# Minibinder substitutions against a putative pyridoxamine 5'-phosphate oxidase domain

A tryptophan projecting from a helix is the landmark of this site, which extends across neighbouring strands and into loops. The target is the pyridoxamine 5'-phosphate oxidase putative domain-containing protein from Candidatus Peregrinibacteria, and the binder is a helical minibinder of 68 residues. All structures and binding effects described here are computed, not measured.

Target sequence, possibly one domain of the protein: MIRALTDNEIHELLEKECYGHLACIEKPKRPYVVPITYVYHENALYSFSFQGTKIDIMRKNPHVCFQVERLREENQWRSAMVWGTFEELSGKERDAAMSRILERLWWESNRDHPIFLPFRNSAETLEKSKHEKNVVLYRILMEEKTGRLEQYE

Starting binder: DSEYEETLEVAAEMVVKFFHSKGINVTLEDAYLTDADDAGLPGQQRKDKRQFRKLVEKVTLYLLRFHN

This is the structural model for those sequences.
């Protein structure tokens, strides 16, 4: 059977997943889409990123679409689309969002297999071109949502 | 390589601030140590520093893995 998701089913999907695709509009004939990791909270999607193309685009045109899915089998899946507005966070709101994201990642890290990456040659003097204050904290304020699922019965 | 190490430092700054807000004493320098470097510390301190490094690594990879 194939049907629309209910509002509660969309909220469950957003809450349980942490990975989806963010679409923004670079210019009228040029959409731009990239994956993001996010935390769903109080009708908004929170994320952080270094400065880059998606941030430049969203600062100029904050209207975005986000898609998330859960794929189990060929005929067992859910997908949701969210339309919303990018908002960059600063001050106390940035600090609160940072803590919320790190709390979620800390909780999840006790359940995930650790990724070990070998690091050699760390003796080089690094130019510090990146700082914590240069991490962009943002949210997508949800305005409209829809979804579909397929399942055996 | 230098992009990973720069990102790791940023991630460590974020996680130090977060752990301090939880009352957990870690330092930026702890991000560059291993569990073996903690061998003389009390058990809770060793656990805290291990968890700190795990979260720093996760945040580092998060910042690196996806397209701009």
């Amino acid at each position: 059977m194939i049907r629309a998701l209910t509002d509660n089913e969309i909220h469950e999907l957003l809450e349980k997943e942490c990975y989806g695709h963010l679409a923004c509009i670079e210019k009228p004939k040029r959409p731009y889409v990239v994956p993001i990791t996010y935390v769903y909270h109080e009708n908004a999607l929170y994320s952080f990123s270094f400065q880059g193309t998606k941030i430049d685009i969203m600062r100029k045109n904050p209207h975005v679409c986000f898609q998330v899915e859960r794929l189990r089998e060929e005929n067992q899946w859910r997908s949701a689309m969210v339309w919303g507005t990018f908002e960059e966070l600063s001050g106390k709101e940035r600090d609160a969002a940072m803590s919320r994201i790190l709390e979620r990642l800390w909780w999840e890290s006790n359940r995930d297999h650790p990724i070990f990456l070998p690091f050699r040659n760390s003796a080089e003097t690094l130019e510090k071109s990146k700082h914590e204050k240069n991490v962009v904290l943002y949210r997508i304020l949800m305005e409209e949502k829809t979804g579909r699922l397929e399942q055996y019965e | 390589d230098s992009e990973y190490e720069e990102t790791l430092e940023v991630a460590a700054e974020m996680v130090v601030k977060f752990f301090h807000s939880k009352g957990i004493n870690v330092t930026l320098e702890d991000a560059y140590l291993t569990d073996a470097d903690d061998a003389g510390l009390p058990g809770q301190q060793r656990k805290d520093k291990r968890q700190f490094r795990k979260l720093v690594e996760k945040v580092t990879l998060y910042l690196l893995r996806f397209h701009n």

The binder's first and third helices face the target's Trp106, Leu105, Phe48 and Phe50, while its C-terminal tail lies beside target Lys54. Every substitution is in the binder. Each mutant is made from and compared with the baseline, the best design up to that point.

## T7F and K54R

Predicted affinity is lower with T7F and K54R, so the starting design remains the baseline. Binder Thr7, in the first helix, rests on target Phe50, while binder Lys54, in the third, only grazes target Ser109 and Asn110. The mutant has no reliable pose. Crowding at position 7 is plausible, but neither substitution is tested alone.

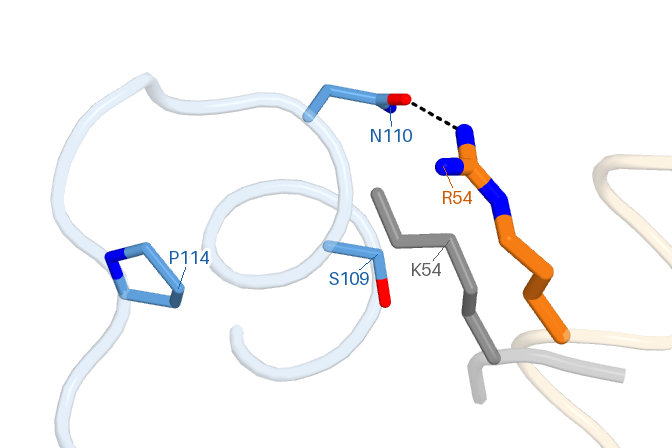
K54R near target Ser109, Asn110 and Pro114, with the old side chain in gray, the new one in orange and target residues in blue. Each close-up shows one of several predicted models, with close polar atoms joined by dashes; only those that persist from model to model count as bonds in the text.

## Y62I

Y62I gives higher predicted affinity and enters the baseline. In the binder's third helix, Tyr62 hydrogen-bonds to target Ser47 and the Thr37 backbone, and lies against Thr37, Phe48 and Leu105. Isoleucine gives up the hydrogen bonds, keeps the packing and also reaches target Leu117. This largely nonpolar patch seems to suit a compact hydrocarbon better than a long side chain with a polar tip.

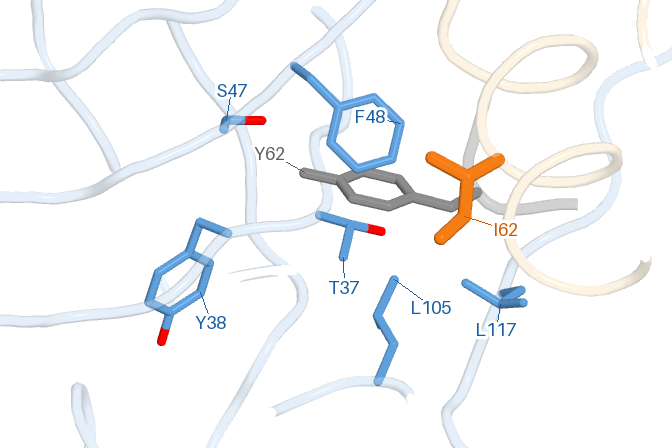
Y62I among target Thr37, Ser47, Phe48, Leu105 and Leu117.

## L55W

With L55W, predicted affinity is much lower, and leucine stays. Binder Leu55 nestles against target Leu105 and Trp106 from the third helix. The mutant cannot be placed with confidence, perhaps because an indole is too large to fit between the binder and target helices.

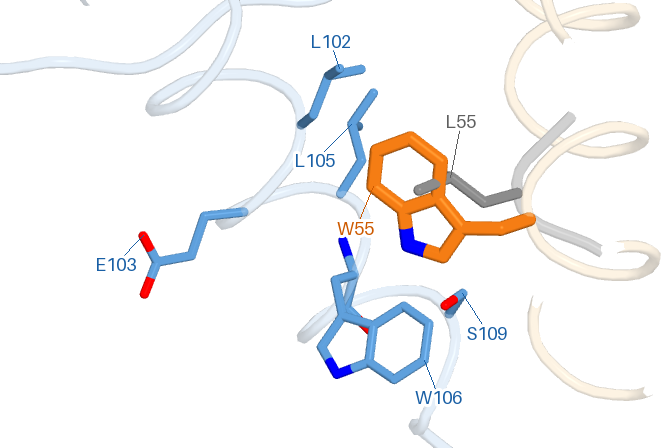
L55W beside target Leu102, Leu105, Trp106 and Ser109.

## I24M and L55F

The mutant carrying I24M and L55F has much lower predicted affinity and is set aside. In the baseline, the binder's loop residue Ile24 joins Leu55 against target Trp106; the mutant yields no dependable pose. The result fits a size limit at position 55, although Met24 may contribute.

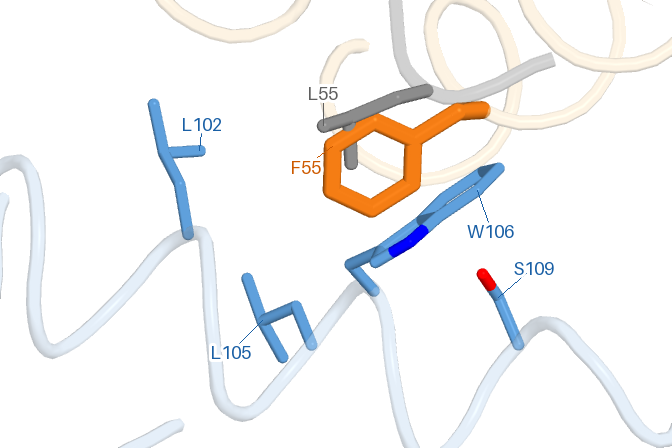
L55F beside target Leu102, Leu105 and Trp106.

## V59K and N68L

Together, V59K and N68L lower predicted affinity sharply, and neither is kept. Binder Val59, in the third helix, touches target Phe48, and the binder's terminal Asn68 makes backbone hydrogen bonds with target Tyr32, Thr53 and Lys54. The new contacts are uncertain. Burying a charge against a phenylalanine could be costly, but that effect cannot be separated from the tail change.

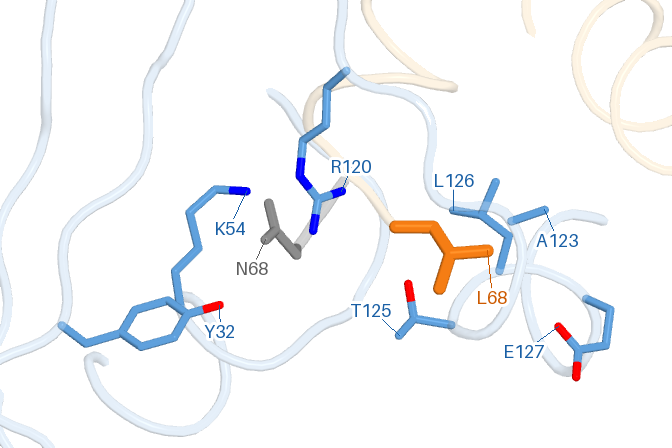
N68L laid onto the baseline's pose, near target Tyr32, Lys54 and Leu126.

## Q51T

Q51T lowers predicted affinity, leaving the baseline unchanged. From the binder's third helix, Gln51 hydrogen-bonds to target Trp106 and Asn110. Threonine still touches the tryptophan but forms no such bonds, and binder Phe19 loses its contact with that ring. The shorter side chain probably cannot reach the polar partners.

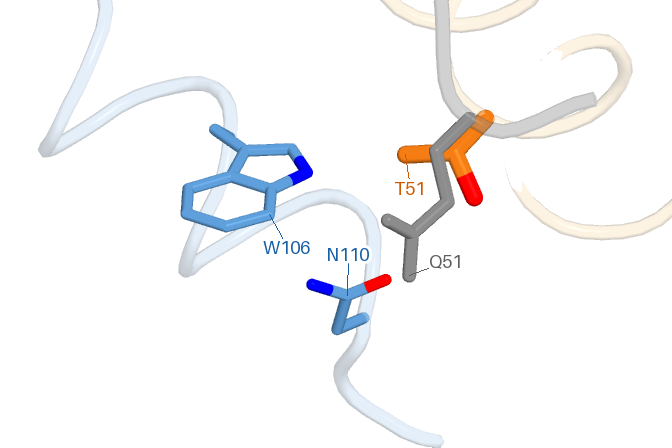
Q51T with target Trp106 and Asn110.

## E3Y and H67S

Predicted affinity is much higher with E3Y and H67S, and both are carried forward. Near the binder's N-terminus, Glu3 hardly reaches the target, whereas Tyr3 lies against target Lys130. In the binder's tail, His67 touches target Phe50 and Leu126; Ser67 keeps the Phe50 contact and adds a hydrogen bond to its backbone. Binder Asn68 also rearranges its bonding to target Lys54 and releases Tyr32. Either end of the binder could supply the gain.

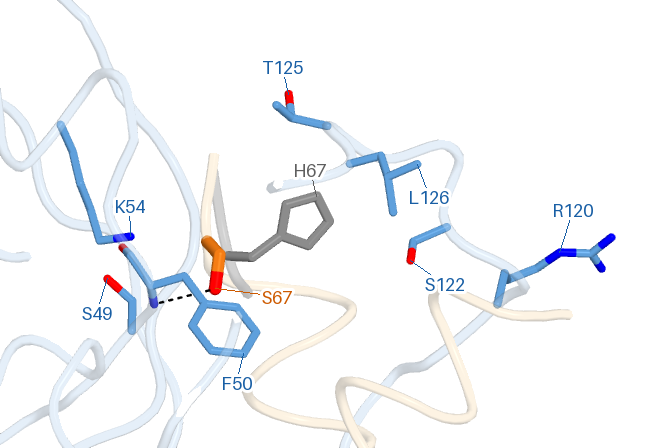
H67S near target Phe50, Lys54 and Leu126.

## V10I and I62R

Combining V10I with I62R makes predicted affinity much lower, so both are dropped. In the binder's first helix, Ile10 keeps valine's contacts with target Phe50 and His131 and trades Lys130 for Glu132. Binder Arg62 retains isoleucine's packing partners and forms a salt bridge with target Glu108. However, the pose shifts, separating binder Tyr3 from target Lys130 and binder Lys58 from target Leu105. The salt bridge may not repay the cost of fitting arginine into a nonpolar patch.

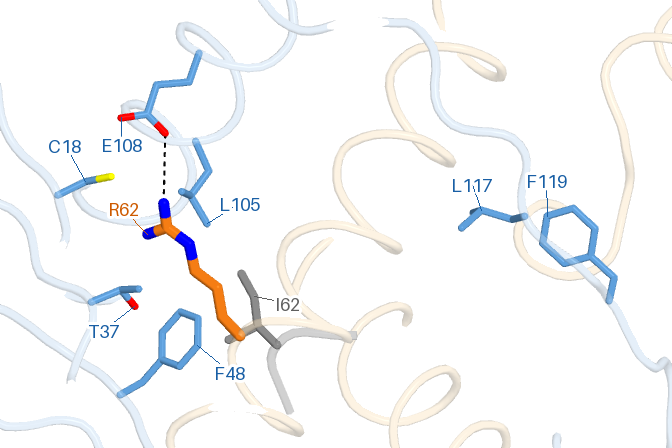
I62R among target Thr37, Phe48, Leu105 and Glu108.

## F18M and V59R

F18M with V59R gives far lower predicted affinity, and the baseline stands. Binder Phe18, in the first helix, spans target Ser99, Leu102, Glu103 and Trp106, while binder Val59 meets target Phe48. No trustworthy pose emerges. Loss of the ring, a charge at position 59, or both could be responsible.

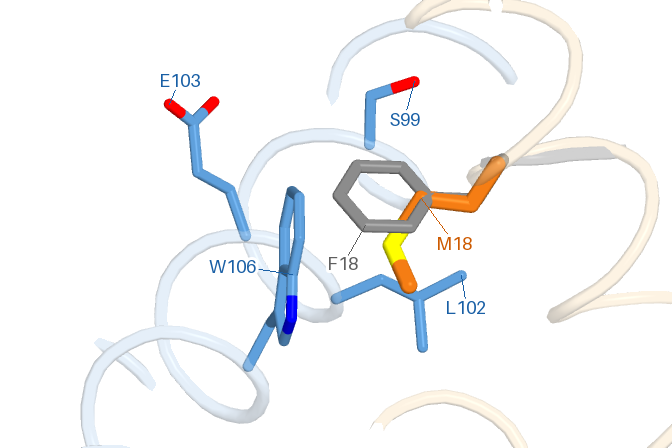
F18M laid onto the baseline's pose, beside target Ser99, Leu102, Glu103 and Trp106.

## S67T

On its own, S67T results in much lower predicted affinity, and serine is retained. Binder Ser67 touches target Phe50 and bonds to its backbone. Threonine loses these contacts and instead makes a backbone hydrogen bond to target Lys54, which binder Asn68 gives up. Binder Tyr3 also leaves target Lys130. The added methyl group apparently does not fit the tail's arrangement, consistent with a preference for a very small residue here.

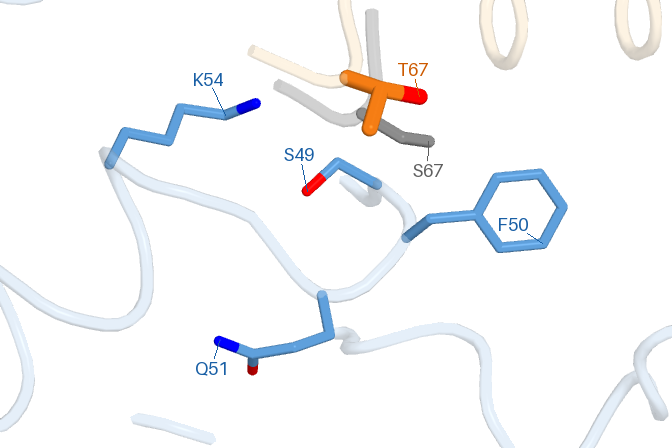
S67T near target Ser49, Phe50, Gln51 and Lys54.

## Y3V and N68Q

Predicted affinity is essentially unchanged by Y3V and N68Q, which are not adopted. Binder Val3 loses tyrosine's contact with target Lys130 and only brushes Leu126 and Glu127. Binder Gln68 preserves the backbone bond to target Lys54 but not the packing against Val34. Both termini appear tolerant, unless the substitutions offset each other.

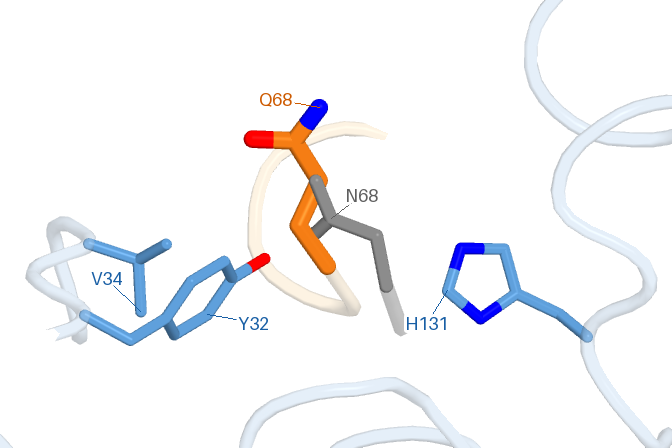
N68Q with target Tyr32, Val34 and His131.

## F18V and K54R

Pairing F18V with K54R leaves predicted affinity far lower, and neither is retained. Binder Val18 reaches target Ser99 and Leu102 but no longer Glu103 or Trp106, and binder Arg54 finds no lasting partner. The binder shifts: its Lys17 switches salt bridges from target Asp95 to Glu132, and its Phe19 comes off target Trp106. Because position 54 scarcely engages the target, the missing ring is the likelier cause, though it is not isolated.

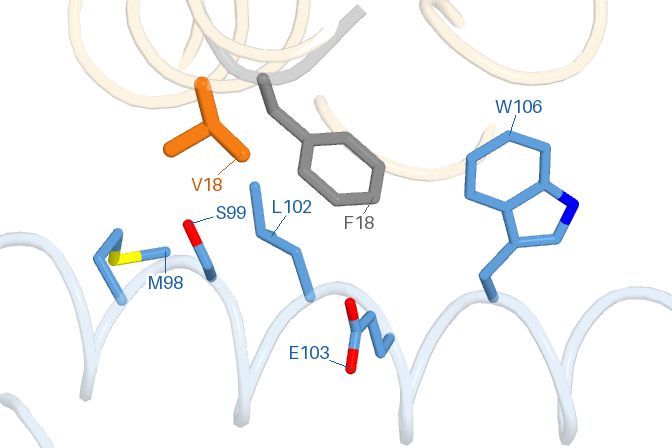
F18V facing target Ser99, Leu102, Glu103 and Trp106.

## Q51E and V59R

The Q51E and V59R mutant shows much lower predicted affinity and is discarded. In the baseline, binder Gln51 bonds to target Trp106 and Asn110, and binder Val59 sits against target Phe48; the mutant's placement is unresolved. Every mutant with a positive charge at position 59 shares this fate despite different accompanying substitutions, which suggests that the position needs to stay small and nonpolar.

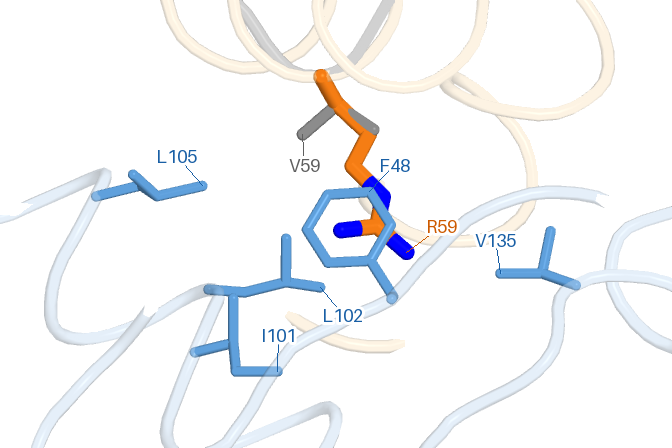
V59R laid onto the baseline's pose, among target Phe48, Leu102, Leu105 and Val135.

## F18H and L61I

Predicted affinity is far lower for F18H with L61I, so the baseline holds. Binder His18 hydrogen-bonds to target Glu103 but lacks phenylalanine's contact with Trp106. That tryptophan also loses its packing with binder Ile24 and its hydrogen bond with binder Gln51. Position 61, in the third helix, has no persistent contact before or after, pointing tentatively to the smaller, more polar ring at 18.

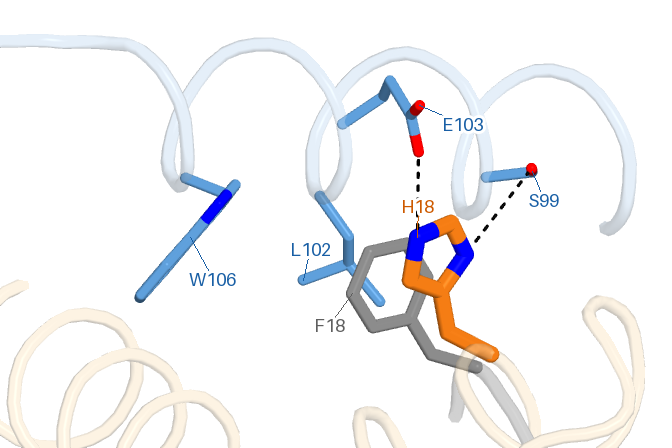
F18H facing target Ser99, Leu102, Glu103 and Trp106.

## L63W

L63W lowers predicted affinity greatly and is not kept. From the third helix, binder Leu63 fits against target Phe48, Ser49, Phe50 and Val135. Tryptophan keeps all but Ser49, yet binder Ile62 leaves target Phe48, binder Lys17 loses its salt bridge to target Asp95, and binder Gln51 loses its bond to target Trp106. The extra bulk seems to disturb the fit across the interface.

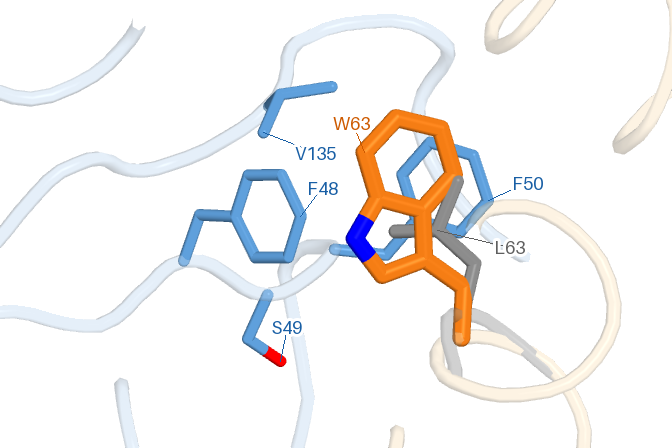
L63W against target Phe48, Ser49, Phe50 and Val135.

## Q51E and K58L

With Q51E and K58L, predicted affinity is higher, and both join the baseline. Binder Glu51 keeps the hydrogen bond to target Trp106, plausibly accepting it from the indole NH, and now touches Asn110 without bonding. Further along the third helix, Leu58 keeps lysine's contact with target Leu105 and adds Ser109. Elsewhere, binder Tyr3 gains target Lys133 and binder Phe66 gains target Leu117, while binder Leu63 loses target Val135. Leucine may match the nonpolar surface better than lysine, but the credit belongs to the pair.

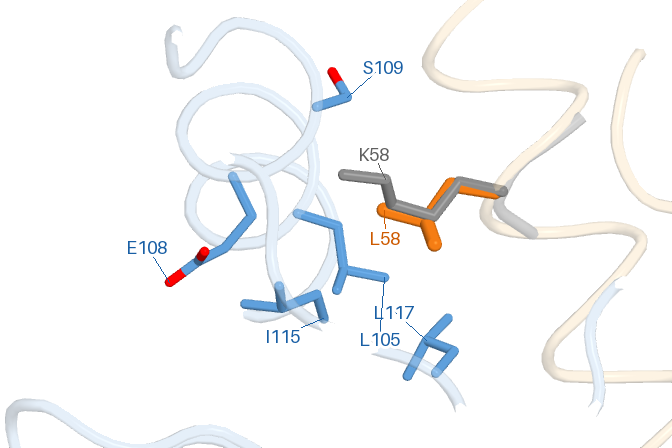
K58L near target Leu105, Glu108, Ser109 and Leu117.

## L64W and R65W

Introducing L64W and R65W gives lower predicted affinity, and neither is carried forward. At the end of the binder's third helix, Trp64 rests on target Leu126, which leucine only skims. Binder Trp65 touches target Phe119 and Leu126 but lacks arginine's hydrogen bond to the Phe119 backbone. Binder Tyr3 and Phe66 lose target Lys133 and Leu117, respectively. The added aromatic packing apparently does not offset these losses.

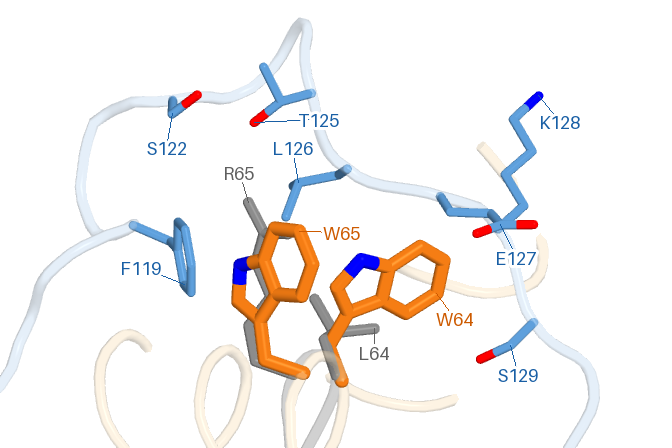
L64W and R65W near target Phe119, Ser122 and Leu126.

## The design with E3Y, Q51E, K58L, Y62I and H67S

The best design of the series carries these substitutions. Its predicted affinity is much higher than that of the starting binder, and its interface is modelled with confidence.

Final binder: DSYYEETLEVAAEMVVKFFHSKGINVTLEDAYLTDADDAGLPGQQRKDKREFRKLVELVTLILLRFSN

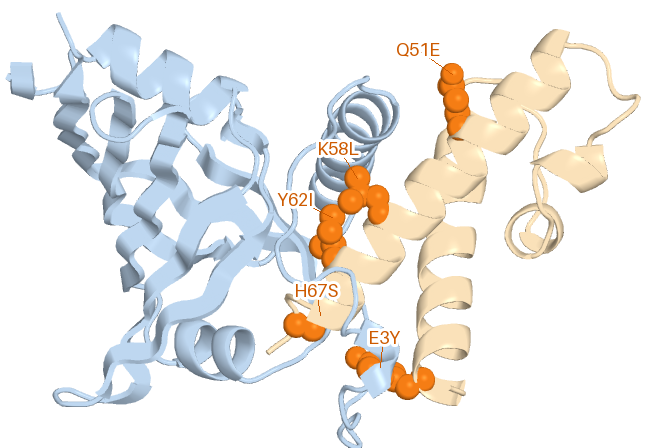
The whole final complex, with the target in pale blue, the binder in pale orange and side chains that differ from the start as orange spheres.

## What this target wants from a binder

The predictions favor a closely fitted hydrophobic face with polar contacts at its edges. Around target Trp106, they favor phenylalanine at binder position 18 and leucine at 55, supported by Phe19 and Ile24, with a glutamine or glutamate at 51 long enough to bond to the indole. Across target Phe48 and Leu105, they favor moderate aliphatic side chains: binder Val59, Ile62, Leu63 and, tested only alongside Glu51, Leu58. In the tail, they favor serine at 67, bonded to the backbone of target Phe50. Binder positions 3 and 68 appear more permissive.

The predictions argue against aromatic bulk at binder positions 55 and 63, threonine at 51 or 67, and paired tryptophans at 64 and 65. Positive charge at 59 or 62 and replacement of Phe18 also look unfavorable, although that evidence comes only from double mutants. In these models, a new hydrogen bond or salt bridge does not compensate for disturbed packing around it.